The target is phosphinothricin acetyltransferase from Lactobacillaceae. Its site spans an N-terminal strand, neighbouring loops and a helix rich in charged side chains.

Target sequence: MLSFRPALRTDFERITTIYNQAIQHGNITADLVPETPQQRMVALEEHLDNFHYPLLVLVDDHEVIGYGYLSTYNIRPGYQQTAEVSYYLDMAYRGQGLGTKILRRLLAIAQDQGFDNLVATTFSVNTASNHLLLKHGFTLWGELPNIARNQHGDLLSQQLYGLYLK

Starting design, an 81-residue minibinder: MSRREETALKVKAYLDEVYEAVRGKNDDLEELVLDLYEVIKLFFEAVENGASDKKKRVYLNYIVQVHKILAKDYKEWKARQ

Backbone model:
Amino acid sequence: MLSFRPALRTDFERITTIYNQAIQHGNITADLVPETPQQRMVALEEHLDNFHYPLLVLVDDHEVIGYGYLSTYNIRPGYQQTAEVSYYLDMAYRGQGLGTKILRRLLAIAQDQGFDNLVATTFSVNTASNHLLLKHGFTLWGELPNIARNQHGDLLSQQLYGLYLK
Amino acid sequence: MSRREETALKVKAYLDEVYEAVRGKNDDLEELVLDLYEVIKLFFEAVENGASDKKKRVYLNYIVQVHKILAKDYKEWKARQ
């Protein structure tokens, strides 16, 4: 049985396992070195117990299989109407429409919170995430070519997807 | 019993009604119902365990927010049946 809930500090063993899969993949995140649960928890601490920018976990029979969160786009007050969405899924659970479930829940929350815009940042080569965003009405608002390298030395272009909620 | 606990119990009673109507018929609504049951359970566990006011408030705020989404979507779905 699948369900969403706010993340707990005890979820960080699974959250970190999932994030380290993304690191090892090399085309999903610009972090290059696997993290400890404590490192990942410090990185996402502001989202714990945070109503406005929540960190949610997707749970299957008590196992965390994915997570996602909303962030500020920029700390300057003029950007407060825009949030950034981030999401990750355990590689063993890909290809089952579960990325759709995570993204749809975050969209519903962002809309209820009254944000005007959502943005998502991906690498151009992350075709699964890019197709998911396009399916949900995001459009490509910008690209930064060859802005990063993965752990294999491959150049990665960053894409900024945006969705107007109002 | 606190105002927060009363709110969570009112949402639970509403969920019992909605679940009977949507289970096996609407996966999206069923998902919202199941999410809310889980978070209501966590809220009452937090109350029983003497968790911080902030932690209890985060759970309750999620319950209220998702209940609002559920109520809107359920009303629309039911109108089309």

Helix 2 of the binder lies along target S3 to P6 and offers acidic groups to target K101, R104 and R105. Helix 3 covers target P6, D49, F51, L56, I109 and D112. All structures and outcomes here are predictions, with no measurements behind them. Each round alters the baseline, the best design so far, which is initially the starting design.

Round 1 tests V58D+Q65H. Binder V58 rests against target D49, while Q65 touches target I109 and hydrogen-bonds to D112. The pair is a large loss for predicted binding. No reliable complex emerges, though an aspartate beside target D49 would plausibly be repelled.

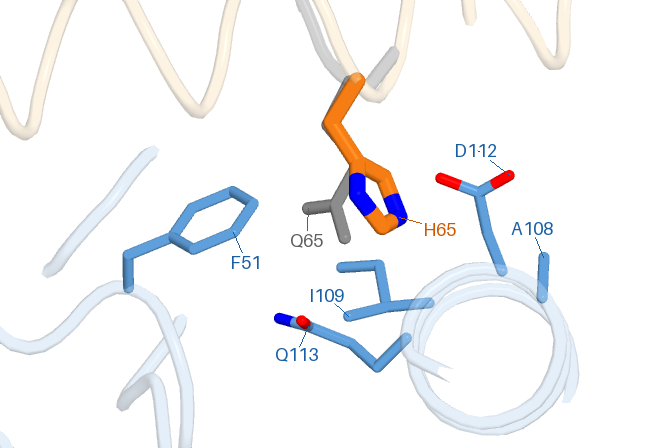
Q65H near target F51, I109, D112 and Q113, with the old side chain gray, the new one orange and target residues blue. The close-ups each come from a single predicted structure, whose polar contacts are dashed; the discussion ignores those that don't recur across predictions.

Round 2 tests K55I+Y62I. Binder K55 grazes target L8 and D49, while Y62 lies against target P6 and L56 and hydrogen-bonds to R105. In short, the prediction is much worse. The binder's placement becomes uncertain, perhaps because isoleucine has neither the ring nor the hydroxyl of tyrosine.

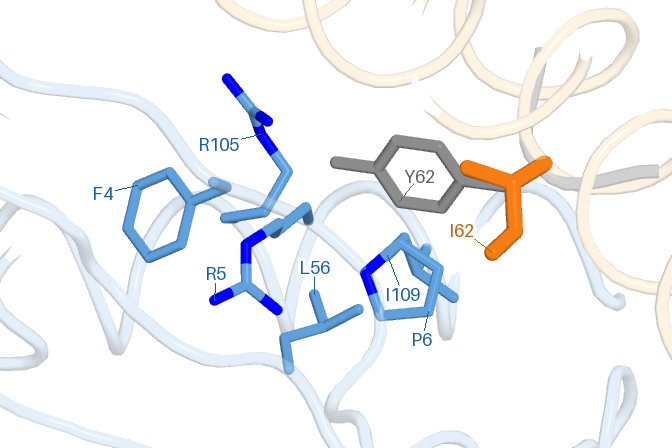
Y62I, overlaid on the baseline pose, near target P6, L56 and R105.

Round 3, E38H+Y62I, pairs the same tyrosine replacement with a change at binder E38, which has no steady partner. Under this variant, interaction is expected to be strongly disfavoured. Again no dependable pose results. Suspicion falls on the shared Y62I, although neither round isolates it.

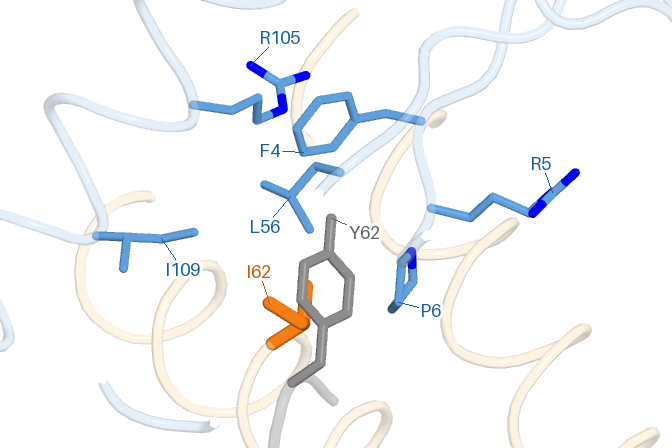
Y62I amid target F4, P6, L56, R105 and I109.

In round 4, E31Y+V39Y, binder E31 starts out salt-bridged to target K101, and V39 sits against target R5 and P6. The changes push modelled binding sharply downward. The new contacts cannot be assigned, but a lost charge pair and crowding at the strand are both possible causes.

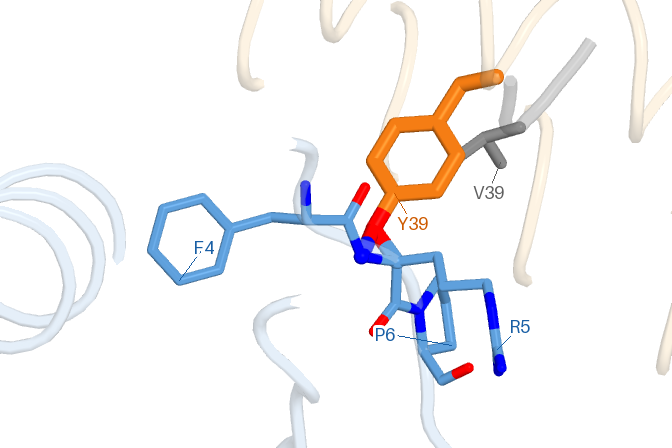
V39Y beside target F4, R5 and P6.

Round 5, Y62H+Q65H, replaces the binder side chains that hydrogen-bond to target R105 and D112. With both histidines in place, predicted binding falls steeply. No settled arrangement is found, and the imidazoles may be unable to reproduce the original reach and bonding geometry.

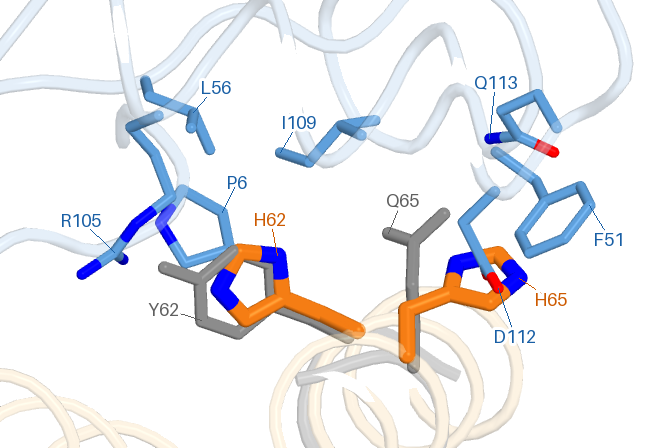
Y62H+Q65H near target P6, L56, R105, I109 and D112.

Round 6 tests L42Q+V58S, where binder L42 leans on target R5 and V58 on target D49. The pair is a loss for computed binding. The pose is unreliable, so a cost from giving up nonpolar packing is only an inference, and it cannot be pinned on either change.

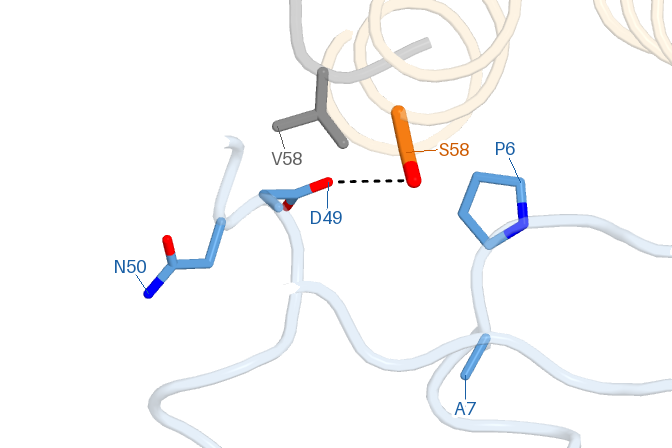
V58S beside target P6, A7, D49 and N50.

Round 7, E31K+Y59D, alters the partner of target K101 and a tyrosine that covers target P6 and L8. Put briefly, the predicted result is far worse. There is no trustworthy pose to inspect. Lysine may repel target K101, and aspartate probably suits the nonpolar patch poorly.

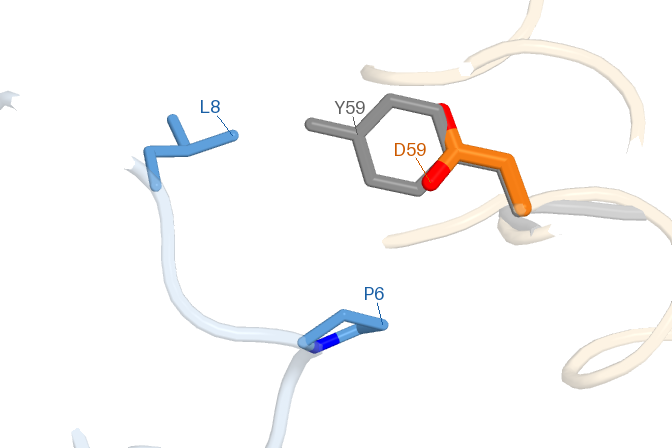
Y59D, overlaid on the baseline pose, near target P6 and L8.

Round 8 tests V39N+K68R. Binder V39 touches target R5 and P6, and K68 forms a salt bridge with target D112. Interaction is predicted to be strongly favoured, and this variant becomes the baseline. N39 hydrogen-bonds to the backbone of target F4 while still touching R5, and R68 keeps the bridge. Elsewhere, binder R57 pairs with target D49, E38 meets target S3 and Y62 reaches target F4, while Q65 leaves target D112. An amide is well suited to an exposed strand backbone, but either change could carry the gain.

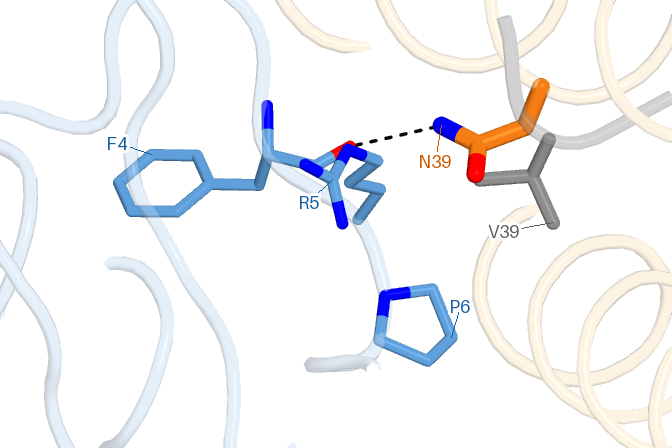
V39N beside target F4, R5 and P6.

Round 9 tests D28E+Y62L. Binder D28 pairs with target R104, and Y62 now contacts target F4, P6, L56 and R105. The changes drive predicted binding far downward. E28 preserves its salt bridge, but L62 retains only target P6, and the bridge from binder R57 to target D49 disappears. Leucine appears to be an incomplete substitute for the phenol ring.

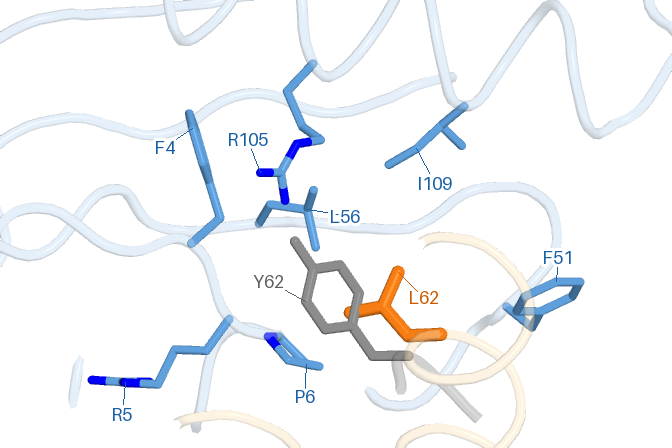
Y62L amid target F4, P6, F51, L56 and R105.

Round 10, D35M+Y62Q, changes that tyrosine along with binder D35, which bonds to the backbone of target F4 and pairs with R105. With these in place, modelled binding falls sharply. No convincing complex forms, possibly because target R105 loses the carboxylate and the phenol together.

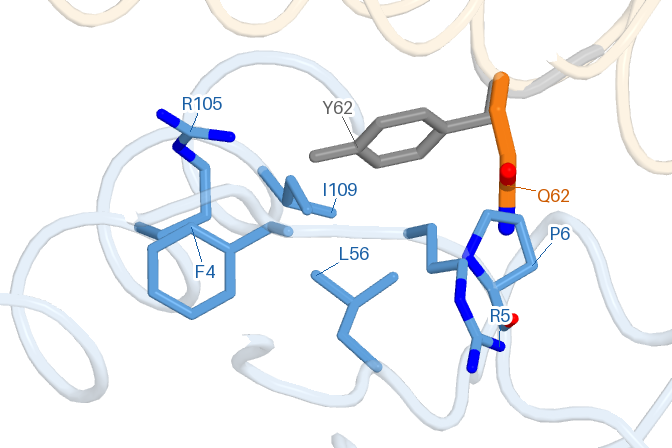
Y62Q, overlaid on the baseline pose, near target F4, P6, L56 and R105.

Round 11, L42W+Y62L, replaces the leucine against target R5 and the tyrosine between target F4, P6, L56 and R105. The pair is a large loss for predicted binding. W42 touches target S3 and R5, and L62 touches target R5, P6 and L56. This packing apparently cannot offset the missing bonds from binder Y62 to target R105 and from binder R57 to target D49.

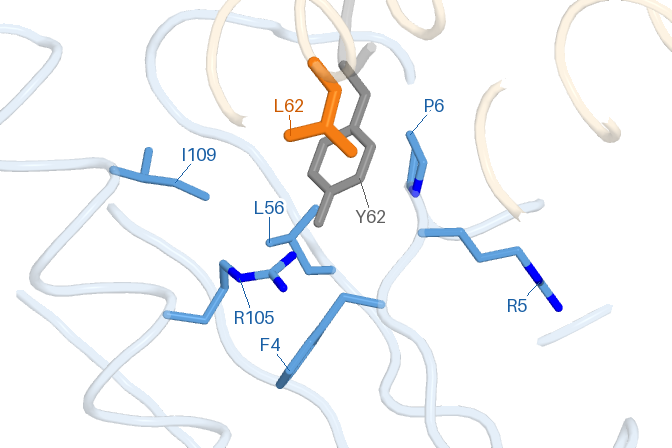
Y62L near target R5, P6, L56 and R105.

Round 12 tests R57K+I69W. Binder R57 bridges to target D49, and I69 nestles against target A108, I109 and D112. In sum, the prediction is much worse. K57 finds no steady partner, W69 lies against target R105 and A108, and binder Q65 loses target I109. Lysine may lack the necessary reach, and tryptophan may be too bulky to sit as isoleucine does.

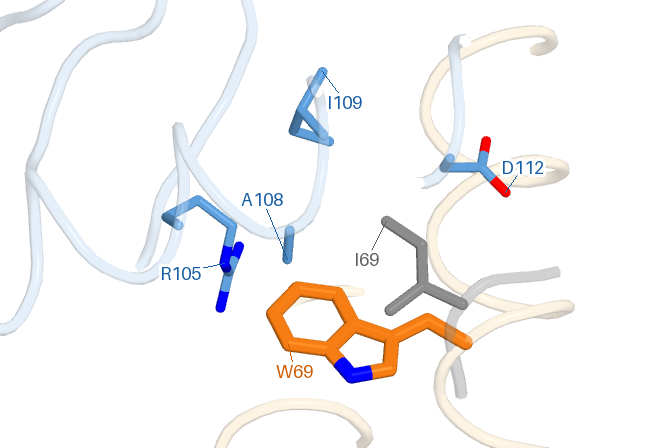
I69W beside target R105, A108, I109 and D112.

In round 13, L32S+Q65K, binder L32 only brushes target R105, while Q65 rests on target F51 and I109. Under this variant, interaction is computed to be strongly disfavoured. S32 has no lasting contact, yet K65 gains a salt bridge to target D112 and a hydrogen bond to Q113. Those contacts do not explain the result. The loss of the bridge from binder R57 to target D49 may matter, as may a helix destabilised by serine.

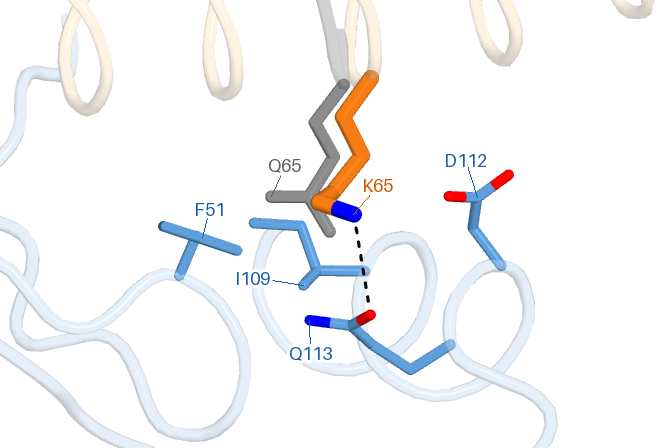
Q65K near target F51, I109, D112 and Q113.

Round 14, E31Y+Y62W, changes the glutamate paired with target K101 and the tyrosine bonded to target R105. It pushes predicted binding downward. Y31 touches target F4 and bonds to the backbone of L2, while W62 spreads over target F4, R5, P6, L56 and I109. The broader aromatic cover may only partly repay the lost polar links to target K101 and R105.

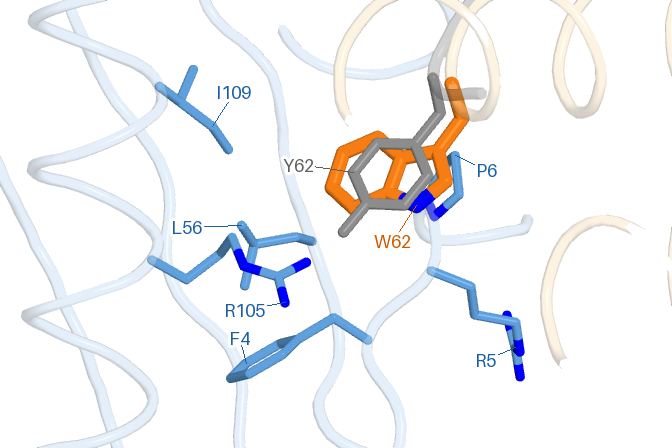
Y62W amid target F4, R5, P6, L56, R105 and I109.

Round 15 tests K54E+V58S. Binder K54 touches target D49 and lies close to the like-charged R9, while V58 contacts target P6 and D49. With the pair in place, predicted binding rises, and the variant becomes the baseline. E54 forms a salt bridge with target R9 and still touches D49, S58 keeps target P6, and binder Q65 hydrogen-bonds to target D112 and Q113. Turning repulsion into attraction is a plausible reason, although K54E is not tested alone.

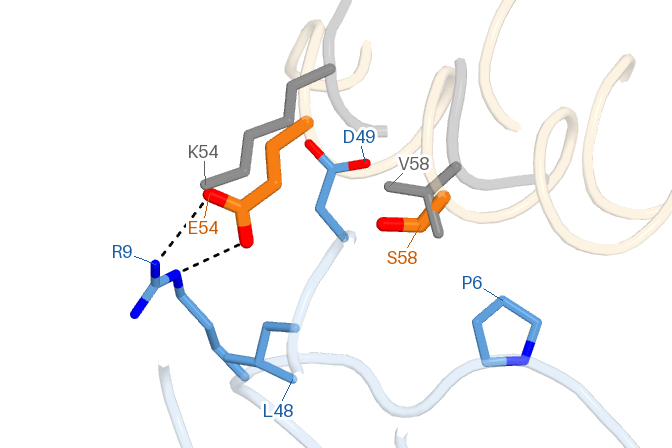
K54E+V58S near target P6, R9, L48 and D49.

Round 16 tests K55M+N61Y, where binder K55 lies against target L8 and N61 against target F51. The pair is roughly binding-neutral in the prediction, and the baseline stands. M55 and Y61 keep the same partners, while binder Q65 loses its contact with target F51 and its bond to D112. Both positions may be tolerant, unless the two effects cancel.

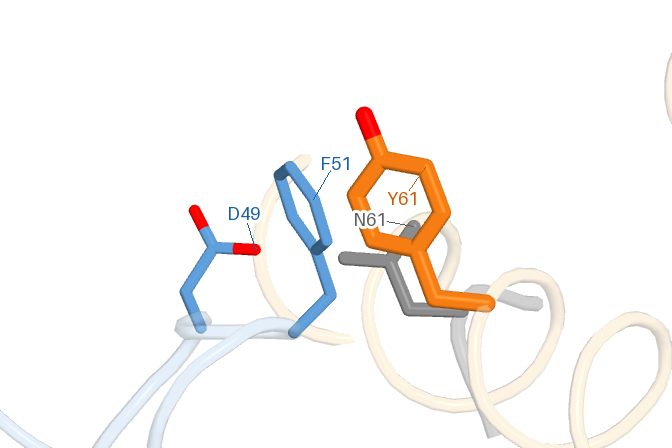
N61Y beside target D49 and F51.

The best design overall is V39N+K54E+V58S+K68R, which ranks far above the start in predicted binding and has a confidently modelled interface.

Final sequence: MSRREETALKVKAYLDEVYEAVRGKNDDLEELVLDLYENIKLFFEAVENGASDEKKRSYLNYIVQVHRILAKDYKEWKARQ

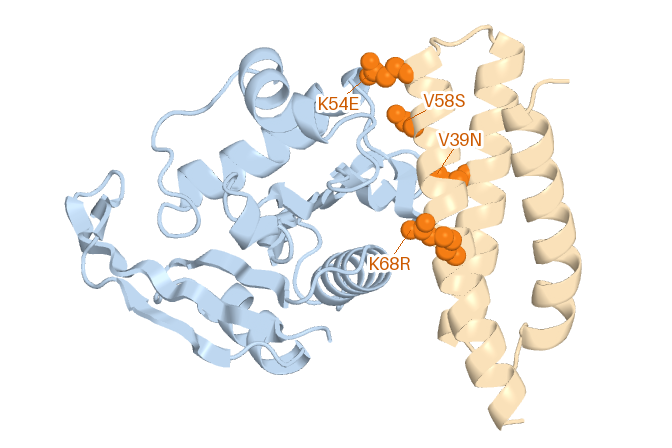
The whole final complex, with the target pale blue, the binder pale orange and side chains that differ from the start as orange spheres.

Against this target, the predictions favour tyrosine at binder position 62, where the ring meets target F4, P6 and L56 and the hydroxyl can bond to R105. Every variant that replaces it fares worse, though each also carries a second change. On helix 2 they favour compact polar side chains, D35 and N39, that bond to the backbone of target F4, with L42 against target R5.

Around this centre, the favoured designs match the target's charges. Acidic binder residues at 28, 31, 35 and 54 face target R104, K101, R105 and R9 respectively, and arginines at 57 and 68 face target D49 and D112. Binder Q65 and I69 cover the target helix around I109, while positions 55 and 61 seem to allow some latitude. As far as paired changes can show, the predictions argue against acids at binder 58 or 59, bulky aromatics at 39 or 69, histidine or lysine at 65, and giving up the carboxylates at 31 and 35.